# A worked example: an antibody Fv against a UPF0235 protein

The target is the UPF0235 protein KDA68_10360 from a Planctomycetaceae bacterium. The binder is an antibody Fv, a heavy variable domain paired with a light one.

Target sequence: MSDLPPYLEAHPDGVLVTVQARAGGSRNAITETQGDALKMMVTQVPEKGKANKVLCEVLARGLGLRKSQVELISGETSPRKKFLIRGTTVDELALRLASN

Starting design: VH: EVQLLESGGGLVQPGGSLRLSCAASGFIFLRPLMMWVRQAPGKGLEWVSGIAQFNGHAVYADSVKGRFTISRDNSKNTLYLQMNSLRAEDTAVYYCAYDPTAIIDDDELDIWGQGTMVTVSS VL: DIQMTQSPSTLSASVGDRVTITCRASQSIDDNLAWYQQKPGKAPKLLIYKADNLASGVPSRFSGSGSGTEFTLTISSLQPDDFATYYCQQDEEWFTFGQGTKVEIK

A model of the two together, with the target as the first chain:
């Protein structure tokens, strides 16, 4: 019943995903899927909005989503962020994240 | 240095099947999305299919949905395209490539294979 | 699907000319547009990503601009190596290529 990642929450419009982000890394990637947040890295140093936009795009492509499905909801200036992913379910995303 | 090499093309009759392979050397498993793009002789580029980083979701162009299956074997660093129910209009050079969004690192911005030719003819 | 329309389909130009190619999207794609160069018998080569970012190793005479629905690729001074076919590609909603623009020697 409860093998679902804790960073996935149901939302009326889809799924909320909690992300821990690191800027200035060596790659643009989803780096860890275990734990209380989905860990991500981007190579961009912080510049208003650019790192966040890259995070949305990397999240969309890493999960096989359209870019239009992913929206930053909170944490614009924080390494801990929440994204809304539309048109999906917690179970569907959990399945996609379990492969590695 | 990452390189992509397609293989498995050839001549096949309409209704037949063919399996393409794309071998990646230096492939890094954490890439967000890989894809197949085709080009009919004398025509433009057409996206065919993509597969996400975690192998949990495949996406297809409407023209091939239900007939083609994309997959990847991470232990072999290989991307596959199974093509069934082939039609004359599937005749093209097939390329494997990274999605431009996934190609944000400078070292990997220009990664396409050289292509493999598929001819569907009666 | 998002339709991508390039203009012109074919362009004749001389070495040294400024060349401009336009790509229009059927709906907004923000800055999610790439430009590719392709020569006969070769795989496409990425020139521009995210509308206006020059890919590594691409000469500075290439530039991109635009957002939303209208985008432009510019070659500031055409060189012999630039005679090729150019494609735009959107990646906002999966992927769609424009039909291509062939740049030919005048």
């Amino acid at each position: 019943m409860s093998d679902l990642p804790p960073y996935l929450e149901a939302h009326p419009d889809g799924v909320l995903v909690t992300v821990q982000a690191r800027a200035g890394g060596s790659r643009n990637a989803i780096t860890e899927t275990q734990g209380d947040a989905l860990k991500m890295m981007v190579t961009q140093v912080p510049e208003k909005g650019k790192a966040n936009k890259v995070l949305c795009e990397v999240l969309a492509r890493g999960l096989g989503l359209r870019k239009s499905q992913v929206e930053l909801i909170s944490g614009e200036t924080s390494p801990r962020k929440k994204f809304l992913i539309r048109g999906t379910t917690v179970d569907e995303l959990a399945l996609r994240l379990a492969s590695n | 240095e990452v390189q992509l090499l397609e293989s498995g093309g050839g001549l096949v009759q309409p209704g037949g099947s063919l399996r393409l392979s794309c071998a990646a050397s230096g492939f890094i498993f954490l890439r967000p999305l890989m894809m197949w793009v085709r080009q009919a002789p004398g025509k433009g580029l057409e996206w065919v299919s993509g597969i996400a980083q975690f192998n949990g979701h495949a996406v297809y162009a409407d023209s091939v949905k239900g007939r083609f299956t994309i997959s990847r074997d991470n232990s072999k660093n290989t991307l596959y395209l199974q093509m069934n129910s082939l039609r004359a209009e599937d005749t093209a050079v097939y390329y494997c490539a990274y999605d431009p969004t996934a190609i944000i690192d400078d070292d990997e911005l220009d990664i396409w294979g050289q292509g493999t030719m598929v001819t569907v003819s009666s | 699907d998002i339709q991508m329309t390039q203009s012109p389909s074919t362009l004749s130009a001389s070495v040294g000319d400024r060349v401009t190619i336009t790509c229009r999207a059927s709906q907004s794609i923000d800055d999610n547009l790439a430009w590719y160069q392709q020569k006969p018998g070769k795989a496409p080569k990425l020139l521009i990503y995210k509308a206006d970012n020059l890919a590594s190793g691409v000469p500075s005479r290439f530039s991109g601009s635009g957002s939303g629905t209208e985008f432009t690729l510019t070659i500031s001074s055409l060189q012999p190596d630039d005679f090729a076919t150019y494609y735009c590609q959107q990646d906002e909603e999966w992927f769609t290529f424009g039909q291509g623009t062939k740049v030919e020697i005048k």

Every structure and every outcome below is a model's prediction; nothing here has been measured in a laboratory. The prefixes H: and L: mark residues of the binder's heavy and light chains, and residues without a prefix, such as Arg61, belong to the target. Numbering simply runs along each chain as shown, so it does not follow an antibody numbering scheme.

The site is rich in positive charge. Lys53, Arg61, Arg66, Lys67 and Arg96 all lie within it, with Glu57 as an acidic exception. Between them are smaller or less polar places: Ile30, Gly62, Leu63, Gly64, Leu65 and Asn100. In the starting design, the light chain supplies acidic residues to the lysines and to Arg66, while L:Trp94 covers Gly64, Leu65 and Arg66. The heavy chain places H:Leu33 and H:Asp99 at Arg61, and its second CDR loop reaches towards Ile30, Leu63 and Arg96.

Each variant is built from the current lead, the best design so far, and is compared with it. The starting design is the first lead.

## Variant 1: L:N32A

The mutation L:N32A shortens a polar side chain in CDR L1 to a methyl group. The variant ranks level with the starting design, which stays the current lead. In the lead, L:Asn32 hydrogen-bonds to Lys67 and rests against it. Alanine cannot make that side-chain bond, and little contact with Lys67 remains. The likely reading is that this one bond adds little to predicted binding, perhaps because other binder residues also engage Lys67.

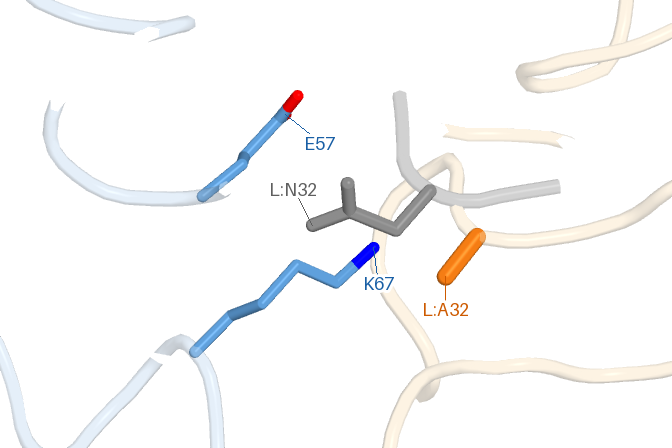
L:N32A near target residues Glu57 and Lys67, with the old side chain in gray, the new one in orange and the target's residues in blue. Only one of the repeated predictions is pictured each time, with dashes for its possible hydrogen bonds; the text counts only contacts that most of the models share.

## Variant 2: H:D99K

Here an acidic residue in CDR H3 becomes a basic one, through H:D99K. The variant ranks far lower: the mutation is predicted to destabilize the complex strongly, and the lead does not change. H:Asp99 forms a salt bridge with Arg61 and packs against it. For H:Lys99 the model finds no placement it can trust, so its new contacts cannot be described. Charge offers a probable reason, since lysine would bring a positive group to a position that faces a positive arginine.

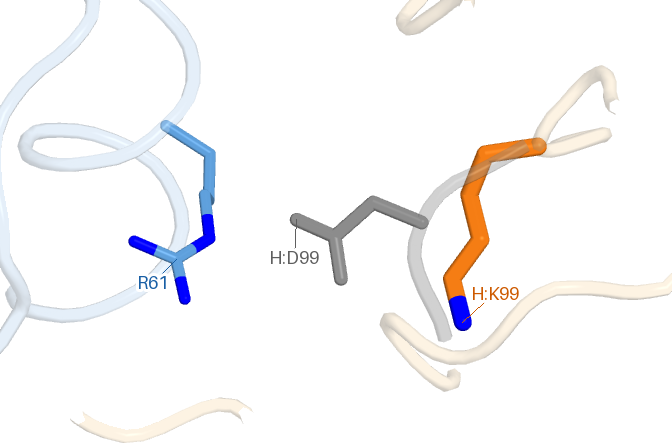
H:D99K near target residue Arg61, with the variant laid onto the earlier design's pose.

## Variant 3: L:D30E

L:D30E keeps the negative charge in CDR L1 but lengthens the side chain by one carbon. No real change in stability is predicted, and the starting design remains the lead. L:Asp30 forms a salt bridge with Lys53, whereas L:Glu30 holds no lasting contact with the target. Since losing the bridge costs nothing visible in the ranking, it is probably a minor contributor. The neighbouring L:Asp31 also pairs with Lys53 in the lead, which may soften the loss.

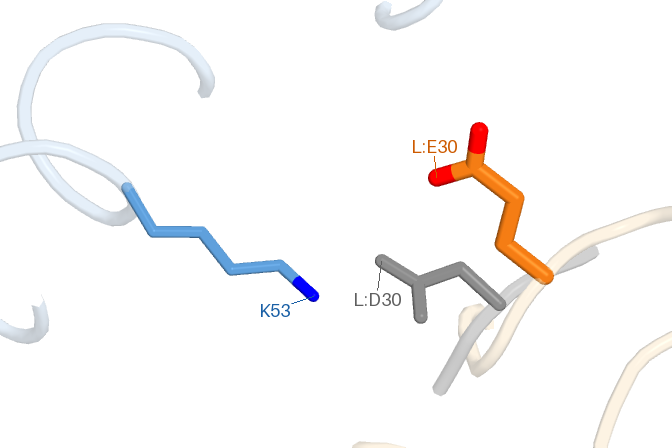
L:D30E near target residue Lys53.

## Variant 4: H:L33F

In CDR H1, H:L33F exchanges a branched aliphatic side chain for a larger aromatic ring. This variant ranks far higher, with the mutation predicted to stabilize the complex by a wide margin, and it becomes the current lead. Both the old leucine and the new phenylalanine pack on Arg61. A flat aromatic ring is a good partner for an arginine side chain, which plausibly explains much of the gain. The surroundings shift too: H:Phe54 now reaches Leu97 and L:Glu92 touches Ser68, while H:Gln53 gives up its contacts with Ile30 and Gly62.

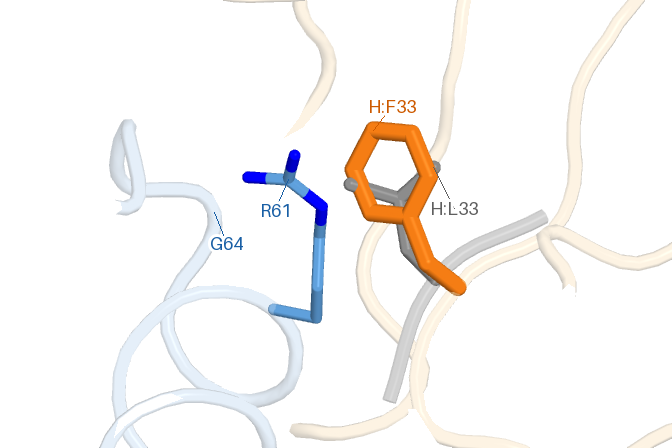
H:L33F near target residues Arg61 and Gly64.

## Variant 5: L:D31Y with L:N32D

Two neighbours in CDR L1 change together: L:D31Y removes an acid and adds an aromatic ring, while L:N32D introduces an acid next door. The pair is predicted to destabilize the complex, and the lead carrying H:Phe33 is kept. L:Asp31 had a salt bridge with Lys53, but L:Tyr31 finds no stable partner on the target. L:Asp32 does form salt bridges with Lys53 and Lys67, yet it also sits near the like-charged Glu57. That repulsion, or the loss of L:Asp31, could account for the drop; the two effects cannot be separated here.

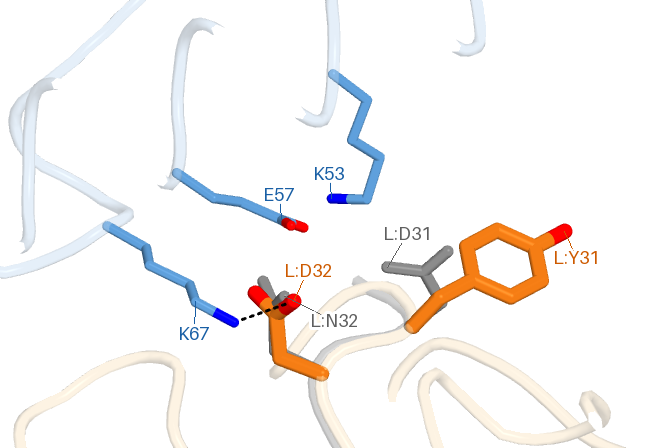
L:N32D and L:D31Y near target residues Lys53, Glu57 and Lys67.

## Variant 6: L:E92L

L:E92L replaces a charged side chain in CDR L3 with a nonpolar one. The variant ranks higher than the lead and takes its place. Before the change, the backbone at position 92 hydrogen-bonds with the backbone of Lys67 and Ser68, and the glutamate side chain lies against Ser68. Afterwards the backbone pairing with Lys67 persists, and leucine packs on both residues. The gain probably reflects this broader nonpolar contact. It also suggests that a negative charge near a lysine is not always needed, particularly where the backbone already holds the loop in place.

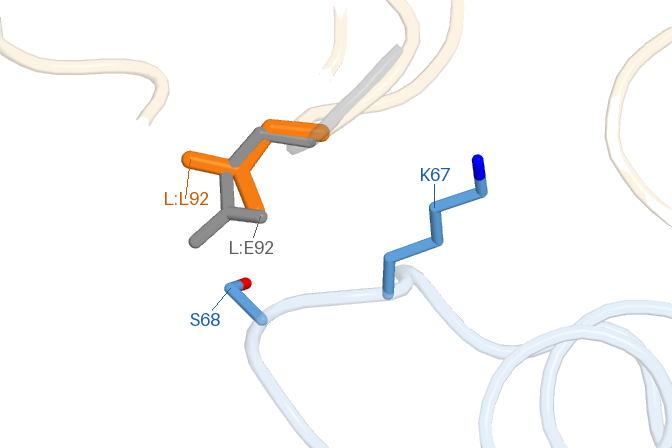
L:E92L near target residues Lys67 and Ser68.

## Variant 7: H:F33Y

Position 33 of the heavy chain is revisited with H:F33Y, which keeps the ring and adds a hydroxyl group. The variant ranks lower, so the lead retains phenylalanine. Tyrosine packs on Arg61 just as phenylalanine does. What disappears lies elsewhere: the side chain of H:Asn55 no longer hydrogen-bonds to the backbone of Arg96. The hydroxyl is the only chemical difference, so the position may simply tolerate a polar group poorly, though the contacts do not show this directly.

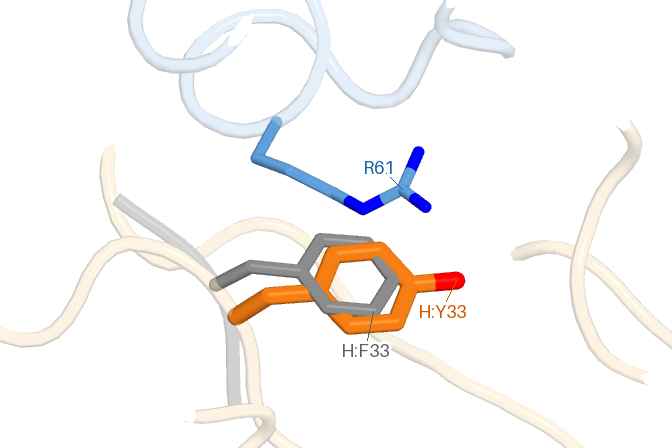
H:F33Y near target residue Arg61.

## Variant 8: L:D91E

L:D91E is another change of length at constant charge, this time in CDR L3. It is predicted to destabilize the complex severely, and the lead stands. L:Asp91 uses its backbone to hydrogen-bond to Arg61, and its side chain packs on Lys67 and forms a salt bridge with it. L:Glu91 shows exactly the same contacts, so they do not explain the fall. Because only size has changed, the extra carbon may fit badly at this spot, but that remains a guess.

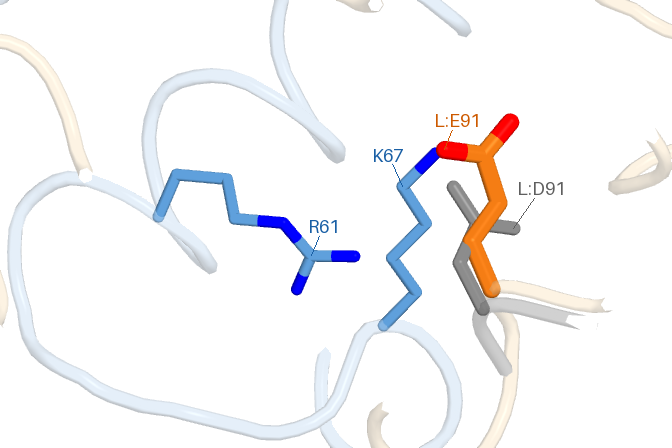
L:D91E near target residues Arg61 and Lys67.

## Variant 9: H:I104V

The mutation H:I104V trims one carbon from an aliphatic side chain in CDR H3. The ranking hardly moves, and the lead is unchanged. H:Ile104 only grazes Asn28 and Thr43, and H:Val104 has no lasting contact at all. A small nonpolar trim at the margin of the interface would be expected to matter little, as the prediction indicates.

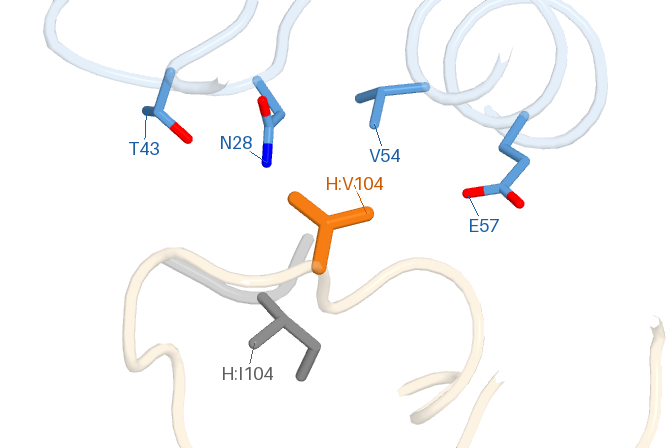
H:I104V near target residues Asn28, Thr43, Val54 and Glu57.

## Variant 10: H:Q53L

In CDR H2, H:Q53L turns a polar side chain into a nonpolar one of similar size. The variant and the lead rank about equally, so the lead is retained. In the current lead H:Gln53 has no stable contact with the target, having lost those it made in the starting design, and H:Leu53 gains none. The neighbouring H:Phe54 lets go of Ile30, without visible cost. With no partner for either side chain, a neutral result is unsurprising.

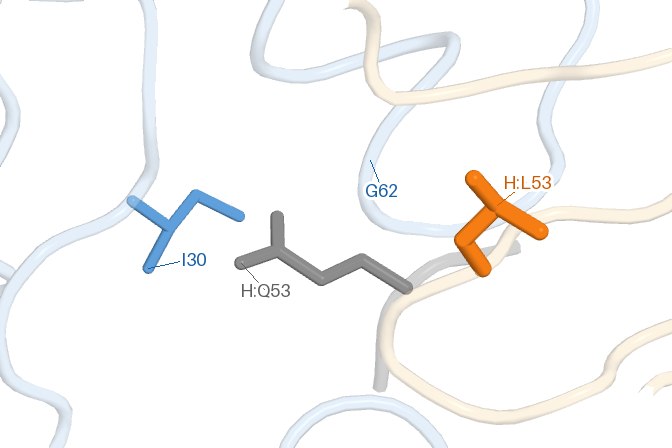
H:Q53L near target residues Ile30 and Gly62.

## Variant 11: H:N55I with H:H57F

Two CDR H2 positions become more hydrophobic at once, through H:N55I and H:H57F. Together they are predicted to stabilize the complex, and the double variant becomes the current lead. H:Asn55 had packed on Arg96 and hydrogen-bonded to its backbone; H:Ile55 instead packs on Leu63 and Asn100, while its own backbone bonds to Ser99. H:His57 had touched Gly64 and Arg96 and hydrogen-bonded to Arg96, whereas H:Phe57 keeps only the packing on Arg96. Nonpolar contact between H:Ile55 and Leu63 is a reasonable source of the gain, but the mutations were not tested apart, so neither can claim it.

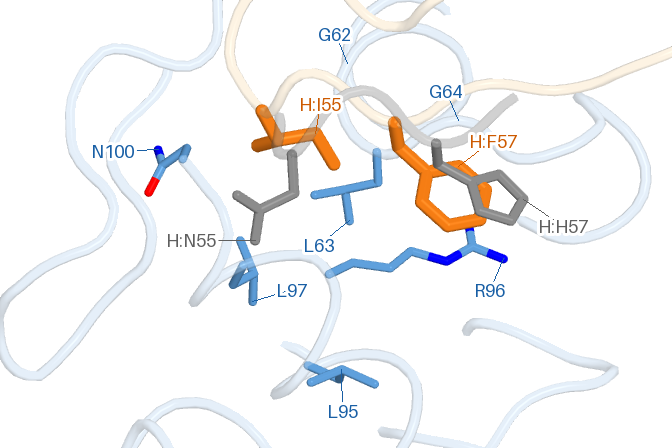
H:N55I and H:H57F near target residues Gly62, Leu63, Gly64, Leu95, Arg96, Leu97 and Asn100.

## Variant 12: H:I55D with L:L92N

This variant puts polar side chains at two nonpolar positions, one on each chain: H:I55D in CDR H2 and L:L92N in CDR L3. It ranks far lower, and the lead keeps both hydrophobic residues. H:Ile55 loses its packing on Leu63 and Asn100 and its backbone bond to Ser99; H:Asp55 merely packs on Ser99. At position 92 the backbone hydrogen bonds to Lys67 and Ser68 survive, but the side-chain packing does not. H:Thr101 and L:Asn32 also lose contacts with Lys67. Lost nonpolar packing is the likely theme, though the share due to each mutation is unknown.

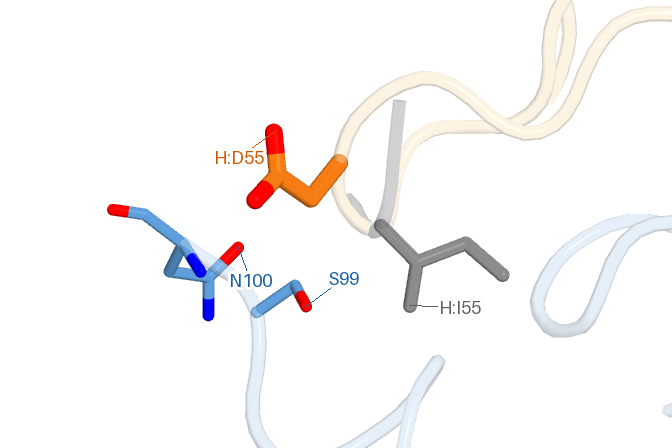
H:I55D near target residues Ser99 and Asn100, with the old binder laid onto the new pose.

## Variant 13: H:A102G

H:A102G removes a single methyl group from CDR H3. Predicted stability is essentially the same, and the lead does not change. H:Ala102 packs on Asn28 and bonds to it through its backbone; with glycine, only slight contact with Asn28 is left. This edge of the site therefore seems to contribute little to the ranking.

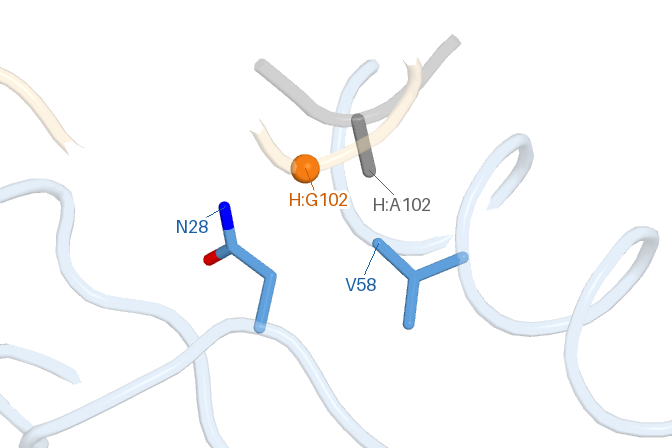
H:A102G near target residues Asn28 and Val58.

## Variant 14: L:W94Q

L:W94Q replaces a large aromatic side chain in CDR L3 with a smaller polar one. The mutation is predicted to destabilize the complex, and the tryptophan stays in the lead. L:Trp94 packs on Gly64, Leu65 and Arg66, while L:Gln94 reaches only Arg66. H:Thr101 also loses its packing on Lys67. The drop fits the loss of a broad nonpolar surface that glutamine is too small and too polar to replace.

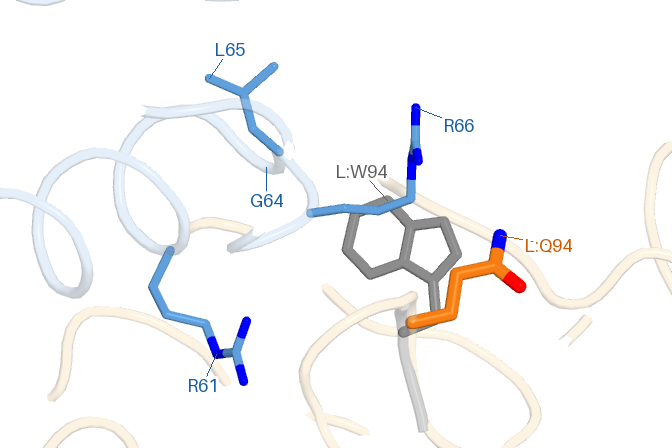
L:W94Q near target residues Arg61, Gly64, Leu65 and Arg66.

## Variant 15: H:A102G with H:E108D

H:A102G returns, now joined by H:E108D, which shortens an acidic side chain further along CDR H3. The double variant ranks alongside the lead and does not replace it. H:Gly102 keeps the backbone hydrogen bond to Asn28 but not the packing, and H:Thr101 gains a hydrogen bond to Lys67. Residue 108 has no stable target contact in either form, so a neutral outcome is easy to accept.

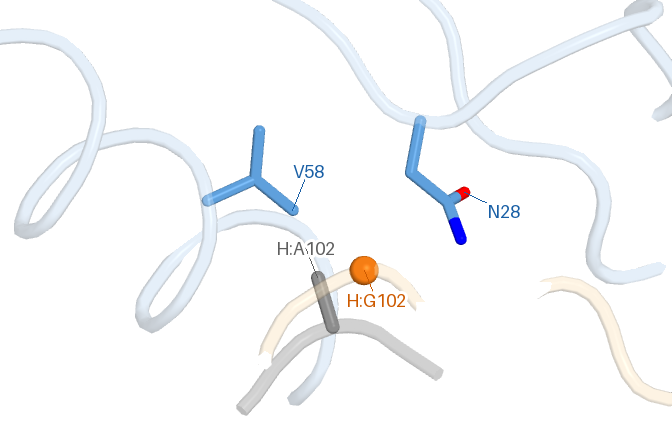
H:A102G near target residues Asn28 and Val58.

## Variant 16: H:L30S

In CDR H1, H:L30S swaps a nonpolar side chain for a small polar one. No meaningful shift in stability is predicted, and the lead carries on. Neither H:Leu30 nor H:Ser30 maintains contact with the target, so the change probably falls outside the working interface.

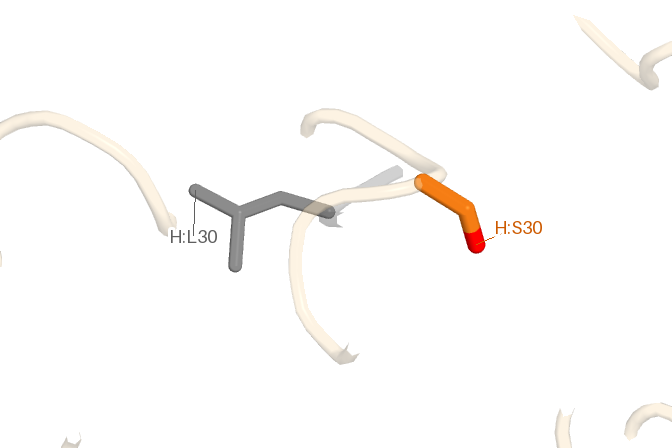
H:L30S, with no target residue close enough to be drawn.

## Variant 17: H:L30S with H:A102G

H:L30S and H:A102G are now combined in one variant. The pair again ranks about the same as the lead, which is kept. H:Ser30 comes only marginally near Asn28, and H:Gly102 retains its backbone hydrogen bond to that residue while losing the packing. H:Thr101 picks up a hydrogen bond to Lys67, with no clear benefit. Two mutations that are neutral alone appear neutral together.

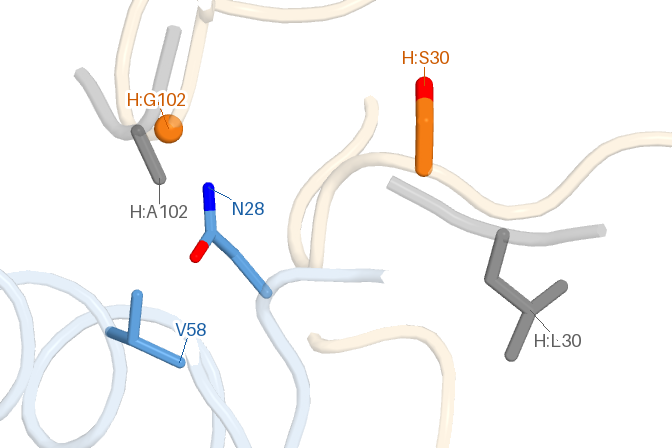
H:A102G and H:L30S near target residues Asn28 and Val58.

## Variant 18: H:I103L

H:I103L rearranges the branching of an aliphatic side chain in CDR H3 without altering its size. The variant and the lead are predicted to be about equally stable, so the lead remains. H:Ile103 has a faint contact with Asn28, and H:Leu103 has none that lasts. With so little at stake, the shape of this side chain seems unimportant.

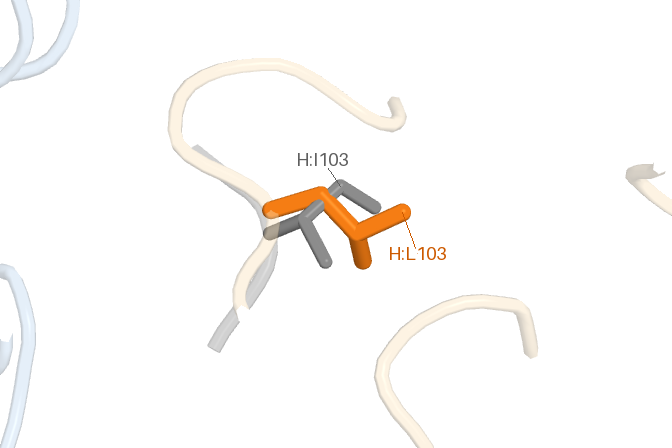
H:I103L, with no target residue close enough to be drawn.

## The final design

The best design overall is the one reached at variant 11. It carries H:L33F, L:E92L, H:N55I and H:H57F, and it ranks far higher than the starting design.

Final design: VH: EVQLLESGGGLVQPGGSLRLSCAASGFIFLRPFMMWVRQAPGKGLEWVSGIAQFIGFAVYADSVKGRFTISRDNSKNTLYLQMNSLRAEDTAVYYCAYDPTAIIDDDELDIWGQGTMVTVSS VL: DIQMTQSPSTLSASVGDRVTITCRASQSIDDNLAWYQQKPGKAPKLLIYKADNLASGVPSRFSGSGSGTEFTLTISSLQPDDFATYYCQQDLEWFTFGQGTKVEIK

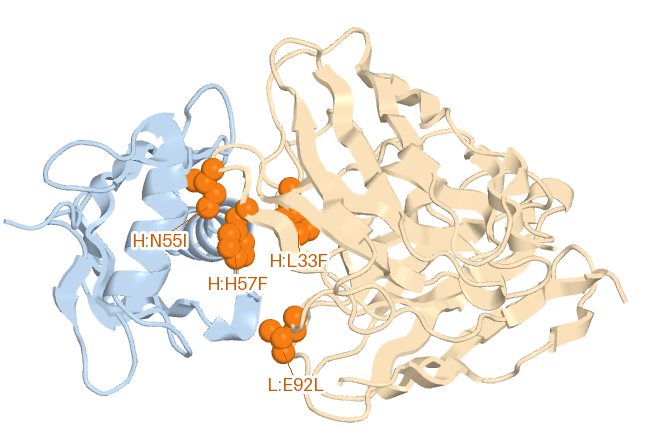
The whole final complex, with the target in pale blue, the binder in pale orange and the side chains that differ from the start as orange spheres.

## What this target wants from a binder

The predictions favor a binder that meets Arg61 with both an aromatic ring and a negative charge. At H:33, phenylalanine ranks far above leucine and also above tyrosine, so the ring should be free of a hydroxyl. At H:99, an acid suits the arginine, and a lysine should be avoided.

Around Lys67, precision seems to matter more than charge alone. L:Asp91 is best left as aspartate, since even glutamate is predicted to be much worse, for reasons the contacts do not reveal. At L:92, leucine ranks above glutamate, while asparagine was seen only in a poor double variant. At L:94, a large aromatic side chain is favored for covering Gly64 and Leu65, and glutamine is a weak substitute.

In CDR H2, the predictions favor nonpolar residues at H:55 and H:57, near Leu63 and Arg96. That lesson is less certain, because the two arrived together and aspartate at H:55 was tried only alongside another mutation. The light chain's acids facing Lys53 also call for care: L:D30E is neutral, but replacing L:Asp31 while adding an acid at L:32, close to Glu57, ranks lower.

Elsewhere there is freedom. The substitutions tried at H:30, H:53, H:102, H:103 and H:104 barely alter the ranking, so these positions may be better used to adjust other properties than to seek stronger predicted binding.